# Substitutions in a nanobody against MhqR

The target was the HTH-type transcriptional regulator MhqR from Planctomyces sp. SH-PL14.

Target sequence: MDAHCEKIGTSPARARLMSLLHCGGSQRMTCIAEALGVSPRNVTALVDGLETDGFAEREPHPVDRRATMVRLTPAGLKWAKQNLCPLFEQYSAAFTKLPKADRVELARLLSAVRETLQAHASCGGDKG

Starting nanobody, numbered sequentially: EVQLVESGGGLVQAGGSLRLSCVASGIDVEYHSLAWYRQPPGNERDWVATIHKETIVYADSVKGRFTVSRDNAKNTLYLQMNSLEPEDTATYYCWDHKNKIWGQGTLVTVSS

Modelled complex:
């Protein structure tokens, strides 16, 4: 992981943030800190770096104007797909050895687990 | 104070080529994340490509046909457009992500 991130010019923390936003879409700044297990100051620094690079942007929360959301830009989405997908392709190669029915069931189970983990995070199901 | 000025647009036949320029002032193109967007007639602006340092990312619709480059001495961003299609007809805009500044745009029309 660390060696791969170094080759593509990023850090593990930055890669985890981009993966979170790629998979989860727009997220509150406070939810990012909880999801990554890092301080709010560290989240601010990571988001600032992504914004400087043109890969992320802050936007106001659509309901709570005091809250700030973060999303990947089109460039950030494309970069994440190109540079972080090799890890997911290793999983995909293991998946293709499974029968199609098992791949479909595994995808369903993983989605259910993700929903459970997001429900335990105070931000995963936060309505505001 | 930050200003981006696009030029190089015009009428070109399908299969042709065109080079767009975006001259920047108030920023240094070497250190900013810059992008090309385009707005087809009657549609929203679509992302075309982004450059930051040595990293360039292209939209799938233009990959292989369009090339982004910059000339730091002239403080200018370029978009080389090859194998143009009528679907590439749009007003092309330069965008500075940090300052949230658009240029005025340059119109490209590709005839069949």
């Amino acid at each position: 992981m660390d060696a791969h991130c170094e080759k593509i010019g990023t850090s593990p923390a930055r890669a985890r943030l981009m993966s979170l936003l790629h998979c989860g879409g727009s997220q509150r700044m406070t939810c990012i800190a909880e999801a990554l297990g890092v301080s709010p100051r560290n989240v601010t620094a990571l988001v600032d770096g992504l914004e400087t690079d043109g890969f992320a942007e802050r936007e106001p929360h659509p309901v709570d104007r005091r809250a700030t959301m973060v999303r990947l830009t089109p460039a950030g989405l494309k970069w994440a797909k190109q540079n972080l997908c090799p890890l997911f392709e290793q999983y995909s190669a293991a998946f293709t050895k499974l029968p199609k029915a098992d791949r479909v069931e595994l995808a369903r189970l993983l989605s259910a687990v993700r929903e459970t983990l997001q429900a335990h995070a105070s931000c995963g199901g936060d309505k505001g | 104070e930050v200003q981006l000025v696009e030029s190089g647009g015009g009428l070109v036949q399908a299969g042709g080529s065109l080079r767009l320029s975006c001259v920047a002032s108030g920023i240094d193109v070497e250190y900013h994340s810059l992008a090309w967007y385009r707005q087809p007639p009657g549609n929203e602006r679509d992302w075309v490509a982004t450059i930051h340092k040595e990293t360039i990312v292209y939209a799938d619709s233009v990959k292989g046909r369009f090339t982004v480059s910059r000339d730091n001495a002239k403080n200018t961003l370029y978009l080389q457009m090859n194998s143009l299609e009528p679907e590439d007809t749009a007003t092309y805009y330069c965008w500075d992500h940090k300052n949230k500044i658009w240029g005025q745009g340059t119109l490209v029309t590709v005839s069949s």

All structures and binding outcomes described here were computed rather than measured.

## Thr50Val + His52Phe

In the nanobody's CDR2, Thr50 rested against target Ala75, and His52 touched and hydrogen-bonded to target Asp53. Replacing them with valine and phenylalanine was predicted to be severely damaging, so the starting design remained the incumbent. No reliable complex emerged, which left the role of each substitution unclear.

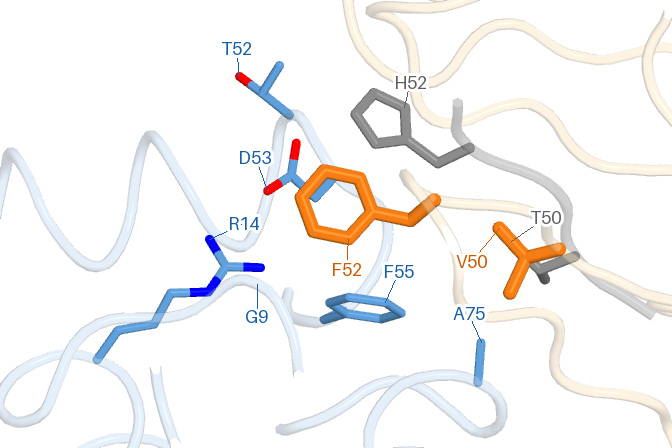
Thr50Val and His52Phe near target Thr52, Asp53, Phe55 and Ala75, with old side chains gray, new ones orange and target residues blue. In every panel, a dashed line is a polar contact in that particular model; the description keeps to bonds found in a majority of the models.

## Tyr58Glu + Lys100Val

Tyr58 in CDR2 only grazed target Lys78, and Lys100 in CDR3 had no consistent partner. The variant was a far poorer predicted binder and could not be placed with confidence. The sparse original contacts did not explain so large a drop.

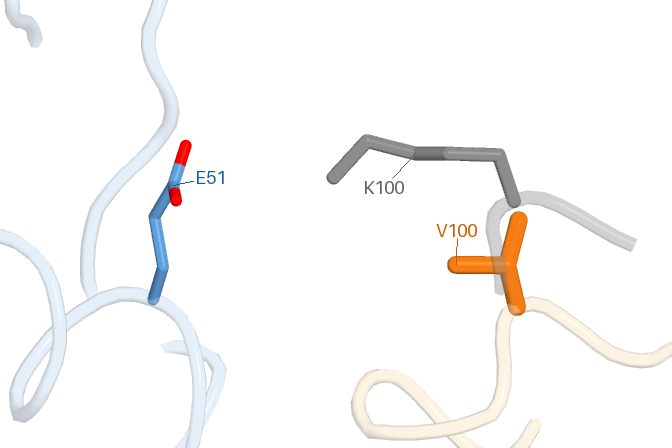
Lys100Val beside target Glu51.

## Thr50Trp + His97Asn

Thr50 touched target Ala75, while His97 in CDR3 lay against target Gly54 and hydrogen-bonded to the backbone of target Ala56. The calculation strongly disfavored this pair and gave no dependable pose. Tryptophan may have been too bulky, or asparagine too short to keep the backbone bond.

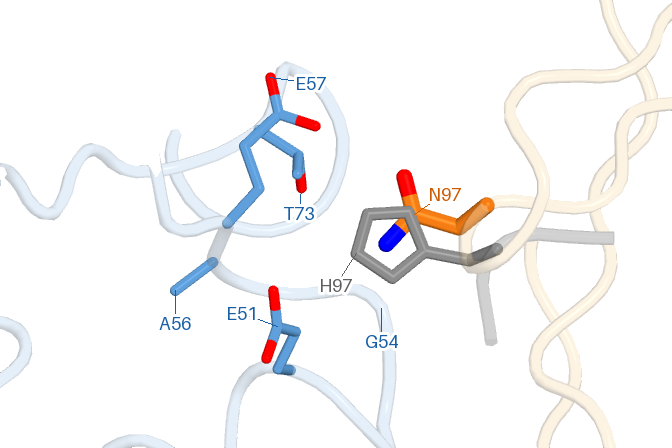
His97Asn near target Glu51, Gly54 and Ala56.

## Thr55Ile + Tyr58Glu + His97Met

Thr55 in CDR2 brushed target Phe55 and Trp79, Tyr58 brushed target Lys78, and His97 engaged target Gly54 and Ala56. By the score, the variant was far inferior, and its position was uncertain. Methionine cannot reproduce histidine's hydrogen bonding, but Tyr58Glu, shared with an earlier disfavored variant, could also have been responsible.

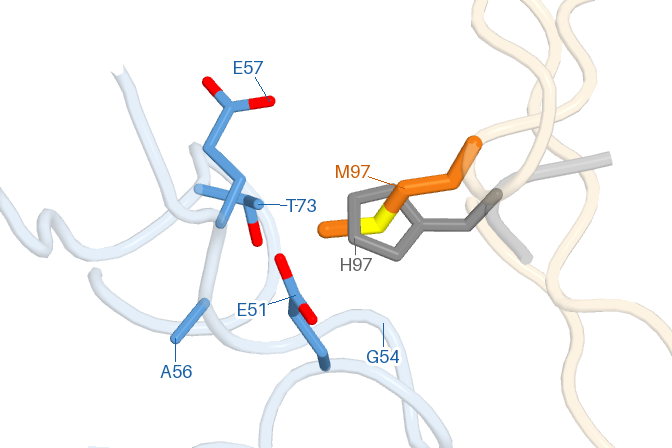
His97Met near target Glu51, Gly54 and Ala56.

## Ser33Thr + Thr50Ile + Lys100Asp

Ser33 in CDR1 sat against target Asp53 and hydrogen-bonded to its backbone. Thr50 touched target Ala75, and Lys100 had no steady contact. The substitutions were predicted to be very damaging, with no convincing pose. Branching at position 33 may have crowded the target backbone, or Asp100 may have been repelled by nearby target Glu51.

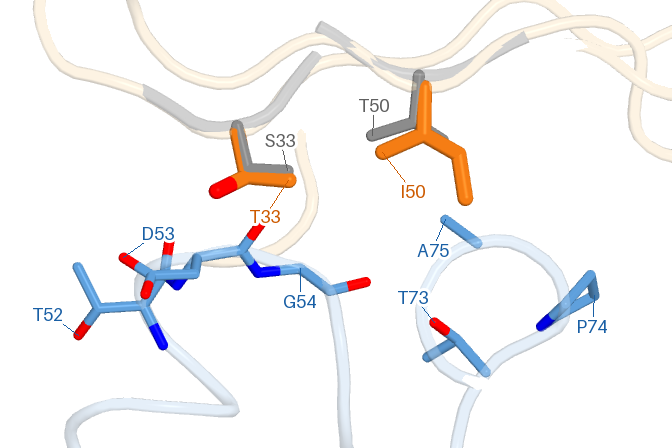
Ser33Thr and Thr50Ile laid onto the incumbent's pose, near target Asp53, Gly54 and Ala75.

## His52Leu + Tyr58Asp

His52 hydrogen-bonded to target Asp53, whereas Tyr58 scarcely reached target Lys78. This variant was a better predicted binder and became the incumbent.

Leu52 still packed against Asp53, without the hydrogen bond, and Asp58 formed a salt bridge and a backbone hydrogen bond with Lys78. Elsewhere, binder His97 and Lys98 gained packing on target Asp53 and Thr52, respectively, while Thr50 loosened from target Ala75 and His97 lost its bond to target Ala56. Pairing a carboxylate with the positively charged lysine plausibly helped, although neither substitution was tested alone.

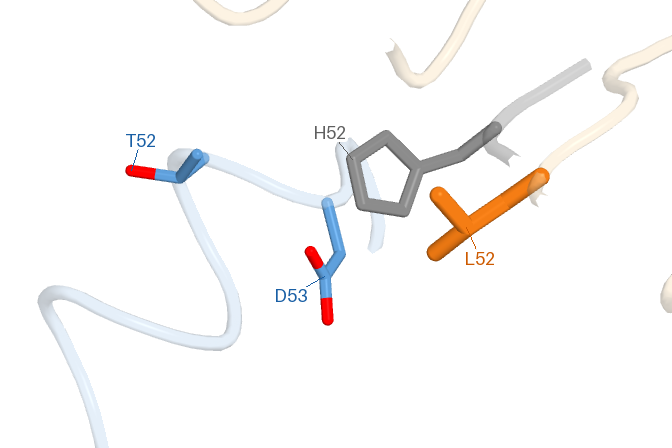
His52Leu beside target Thr52 and Asp53.

## Thr50Phe + Val57Leu

Thr50 now only skimmed target Asp53 and Ala75, while Val57 in CDR2 lay against target Ala75, Lys78 and Trp79. The calculation favored the pair, and both substitutions were carried forward.

Phe50 spread across target Asp53, Gly54, Phe55 and Ala75, and Leu57 kept valine's partners. Binder Lys100 gained a salt bridge with target Glu51, while His97 stopped packing on Asp53. The flat ring probably filled space that threonine had left open, though the longer leucine may have contributed too.

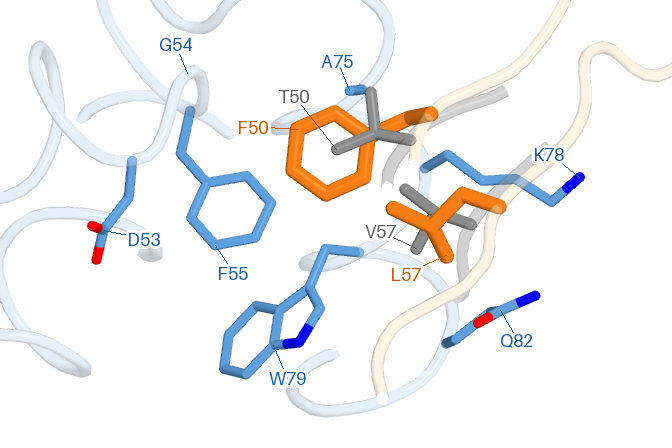
Thr50Phe and Val57Leu among target Asp53, Phe55, Ala75, Lys78 and Trp79.

## Leu52Asp + Leu57Ser

Leu52 touched target Asp53, and Leu57 covered target Ala75, Lys78 and Trp79. Making both positions polar gave a much poorer predicted binder with no reliable pose. Asp52 would have put one negative charge next to another, and serine probably gave up nonpolar packing.

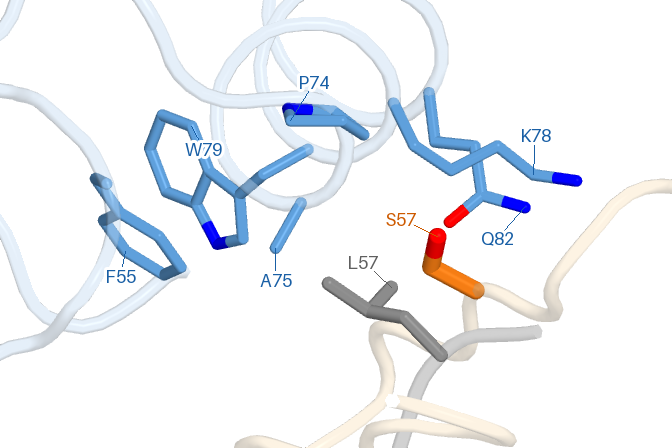
Leu57Ser near target Ala75, Lys78 and Trp79.

## Phe50Gly + Leu52Asp + Leu57Ser

The same leucine substitutions were combined with removal of the Phe50 ring, which spanned target Asp53, Gly54, Phe55 and Ala75. The variant was strongly disfavored, and the complex could not be modelled confidently. Glycine offers no side chain for packing, but its cost was unclear because the other substitutions had been damaging without it.

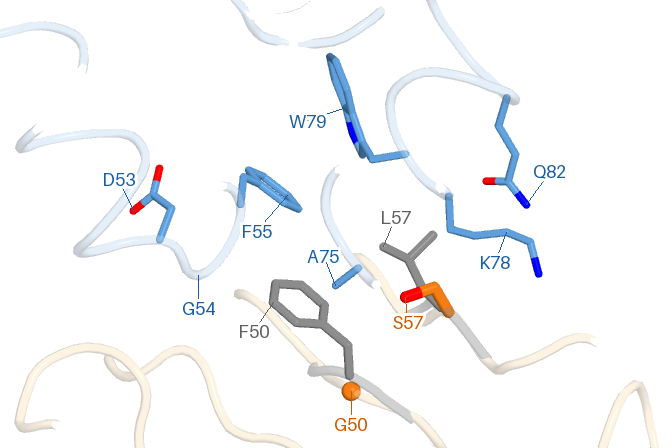
Phe50Gly and Leu57Ser laid onto the incumbent's pose, near target Phe55, Ala75, Lys78 and Trp79.

## Phe50Val + His97Thr

Phe50 covered target Asp53, Gly54, Phe55 and Ala75, and His97 also touched Gly54. This variant was inferior by the score, so the incumbent stood.

Val50 barely reached Ala75, and binder Leu57 traded its contact with Ala75 for one with Phe55. Thr97 kept the Gly54 contact and added a hydrogen bond to the backbone of target Thr52. That bond apparently could not make up for the missing ring.

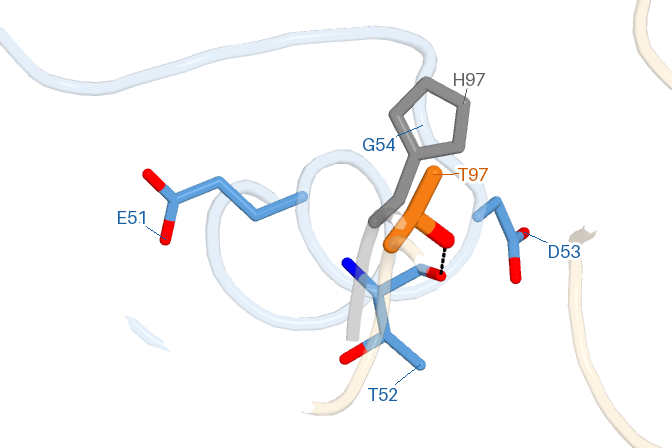
His97Thr near target Thr52, Asp53 and Gly54.

## Ser33Leu + Leu52Tyr

Ser33 and Leu52 both lay against target Asp53, with the serine also bonded to its backbone. Enlarging them was predicted to be highly damaging, and no trustworthy pose resulted. Crowding around Asp53 was a likely cause.

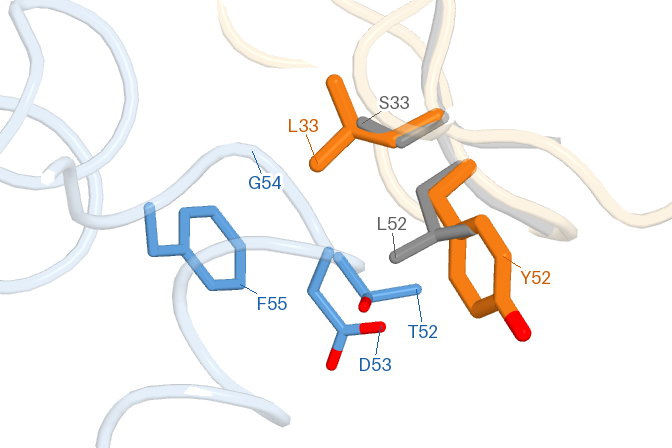
Ser33Leu and Leu52Tyr laid onto the incumbent's pose, near target Thr52, Asp53 and Gly54.

## Ser33Tyr + Lys98Tyr

Ser33 bonded to the backbone of target Asp53, and Lys98 in CDR3 leaned on target Thr52. With tyrosine at both positions, the nanobody was a far poorer predicted binder and had no clear placement. Position 33 again seemed short of room, although the change at 98 could also have mattered.

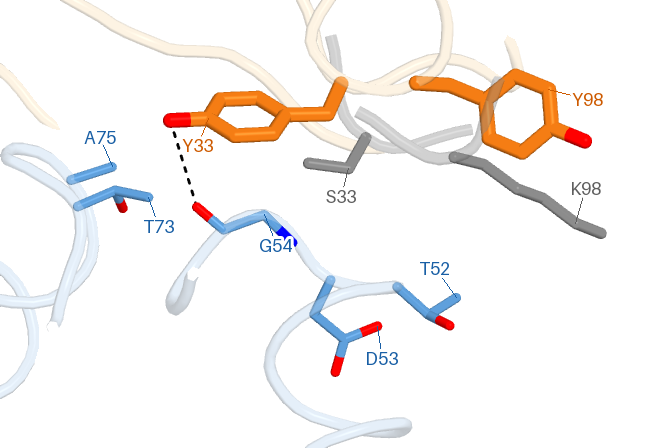
Ser33Tyr and Lys98Tyr near target Thr52, Asp53 and Gly54.

## Tyr31Ser + Ser33Ala + Ile56Leu

Neither Tyr31 in CDR1 nor Ile56 in CDR2 touched the target consistently, whereas Ser33 packed and hydrogen-bonded at target Asp53. The combination was predicted to be advantageous and became the incumbent.

Ala33 kept the packing without the hydrogen bond, and Ser31 and Leu56 made no steady contacts. Binder Asp60, a framework residue already paired with target Lys78, gained a salt bridge with target Lys81. Small size thus seemed more important than a hydroxyl at position 33, but the gain could not be assigned to any one substitution.

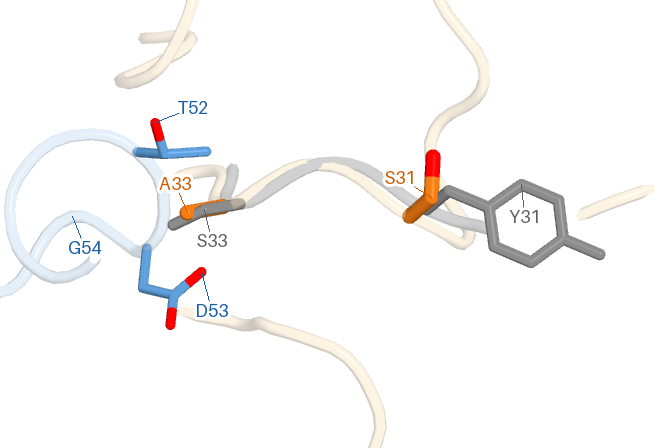
Tyr31Ser and Ser33Ala with target Thr52, Asp53 and Gly54.

## Leu52Ile + Leu57Gly + Asp58Arg

Leu52 touched target Asp53, Leu57 covered target Ala75, Lys78 and Trp79, and Asp58 paired with that same lysine. The calculation heavily disfavored the variant and settled on no reliable complex. Glycine presumably removed packing, while arginine would have set a positive charge against Lys78.

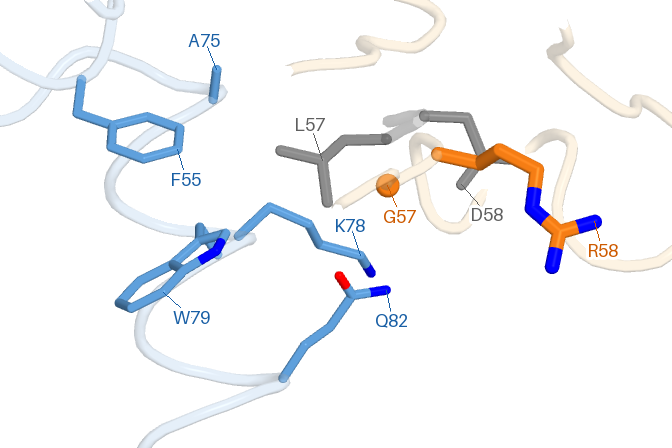
Leu57Gly and Asp58Arg near target Ala75, Lys78 and Trp79.

## Phe50His + Leu57His

Between them, Phe50 and Leu57 covered target Asp53, Gly54, Phe55, Ala75, Lys78 and Trp79. The double histidine variant was far inferior by the score.

Both histidines touched target Phe55, and His50 hydrogen-bonded to the Asp53 backbone, but neither packed on the helix bearing Ala75, Lys78 and Trp79. Binder Asp60 also lost its bridge to target Lys81. Polar rings appeared to be poor replacements for hydrophobic side chains here.

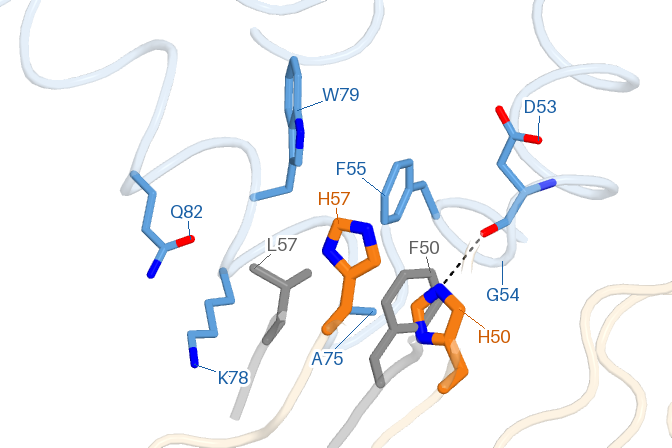
Phe50His and Leu57His among target Asp53, Phe55, Ala75, Lys78 and Trp79.

## Ala33Ser + Leu52His + Leu57Ile

Ala33 and Leu52, both against target Asp53, reverted to their starting residues, while Leu57, against target Ala75, Lys78 and Trp79, became its isomer. The result was a much poorer predicted binder, and the incumbent was kept.

Ser33 bonded to the backbones of target Thr52 and Asp53, but His52 touched Asp53 without regaining its hydrogen bond. Ile57 lost Ala75, and binder Asp60 lost target Lys81. The added hydrogen bonds seemingly did not offset those losses, though no substitution was isolated.

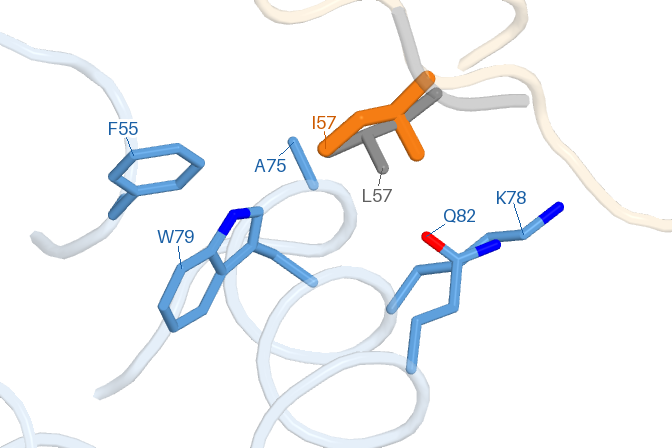
Leu57Ile near target Ala75, Lys78 and Trp79.

## The final design

The best design carried Tyr31Ser + Ser33Ala + Thr50Phe + His52Leu + Ile56Leu + Val57Leu + Tyr58Asp. It was a far better predicted binder than the start, with a confidently modelled interface.

Final sequence: EVQLVESGGGLVQAGGSLRLSCVASGIDVESHALAWYRQPPGNERDWVAFILKETLLDADSVKGRFTVSRDNAKNTLYLQMNSLEPEDTATYYCWDHKNKIWGQGTLVTVSS

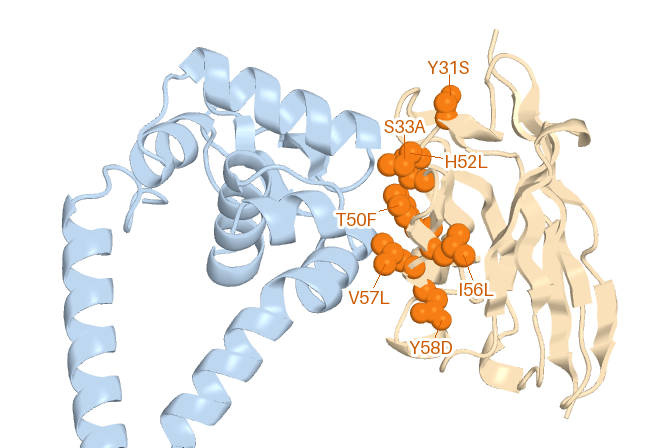
The final complex, with the target pale blue, the nanobody pale orange and the substituted side chains as orange spheres.

## What MhqR wants from a binder

The predictions favored a hydrophobic centre in the binder. Phe50 spanned the target from Asp53, Gly54 and Phe55 to Ala75, Leu57 covered target Ala75, Lys78 and Trp79, and framework Trp47 lay on target Pro74, Ala75 and Lys78. Beside target Asp53, the favored combination was a small residue at 33 and leucine at 52.

Around that centre, the calculation favored complementary charges: binder Asp58 and Asp60 facing target Lys78, Asp60 also reaching target Lys81, and binder Lys100 facing target Glu51. Binder His97 and Lys98 added packing on target Gly54 and Thr52.

The disfavored variants suggested avoiding bulk at 33, a negative charge at 52, a positive charge at 58, and small or polar side chains at 50 and 57, even where a hydrogen bond is gained. Because every variant combined substitutions, these preferences remain inferences from the predictions.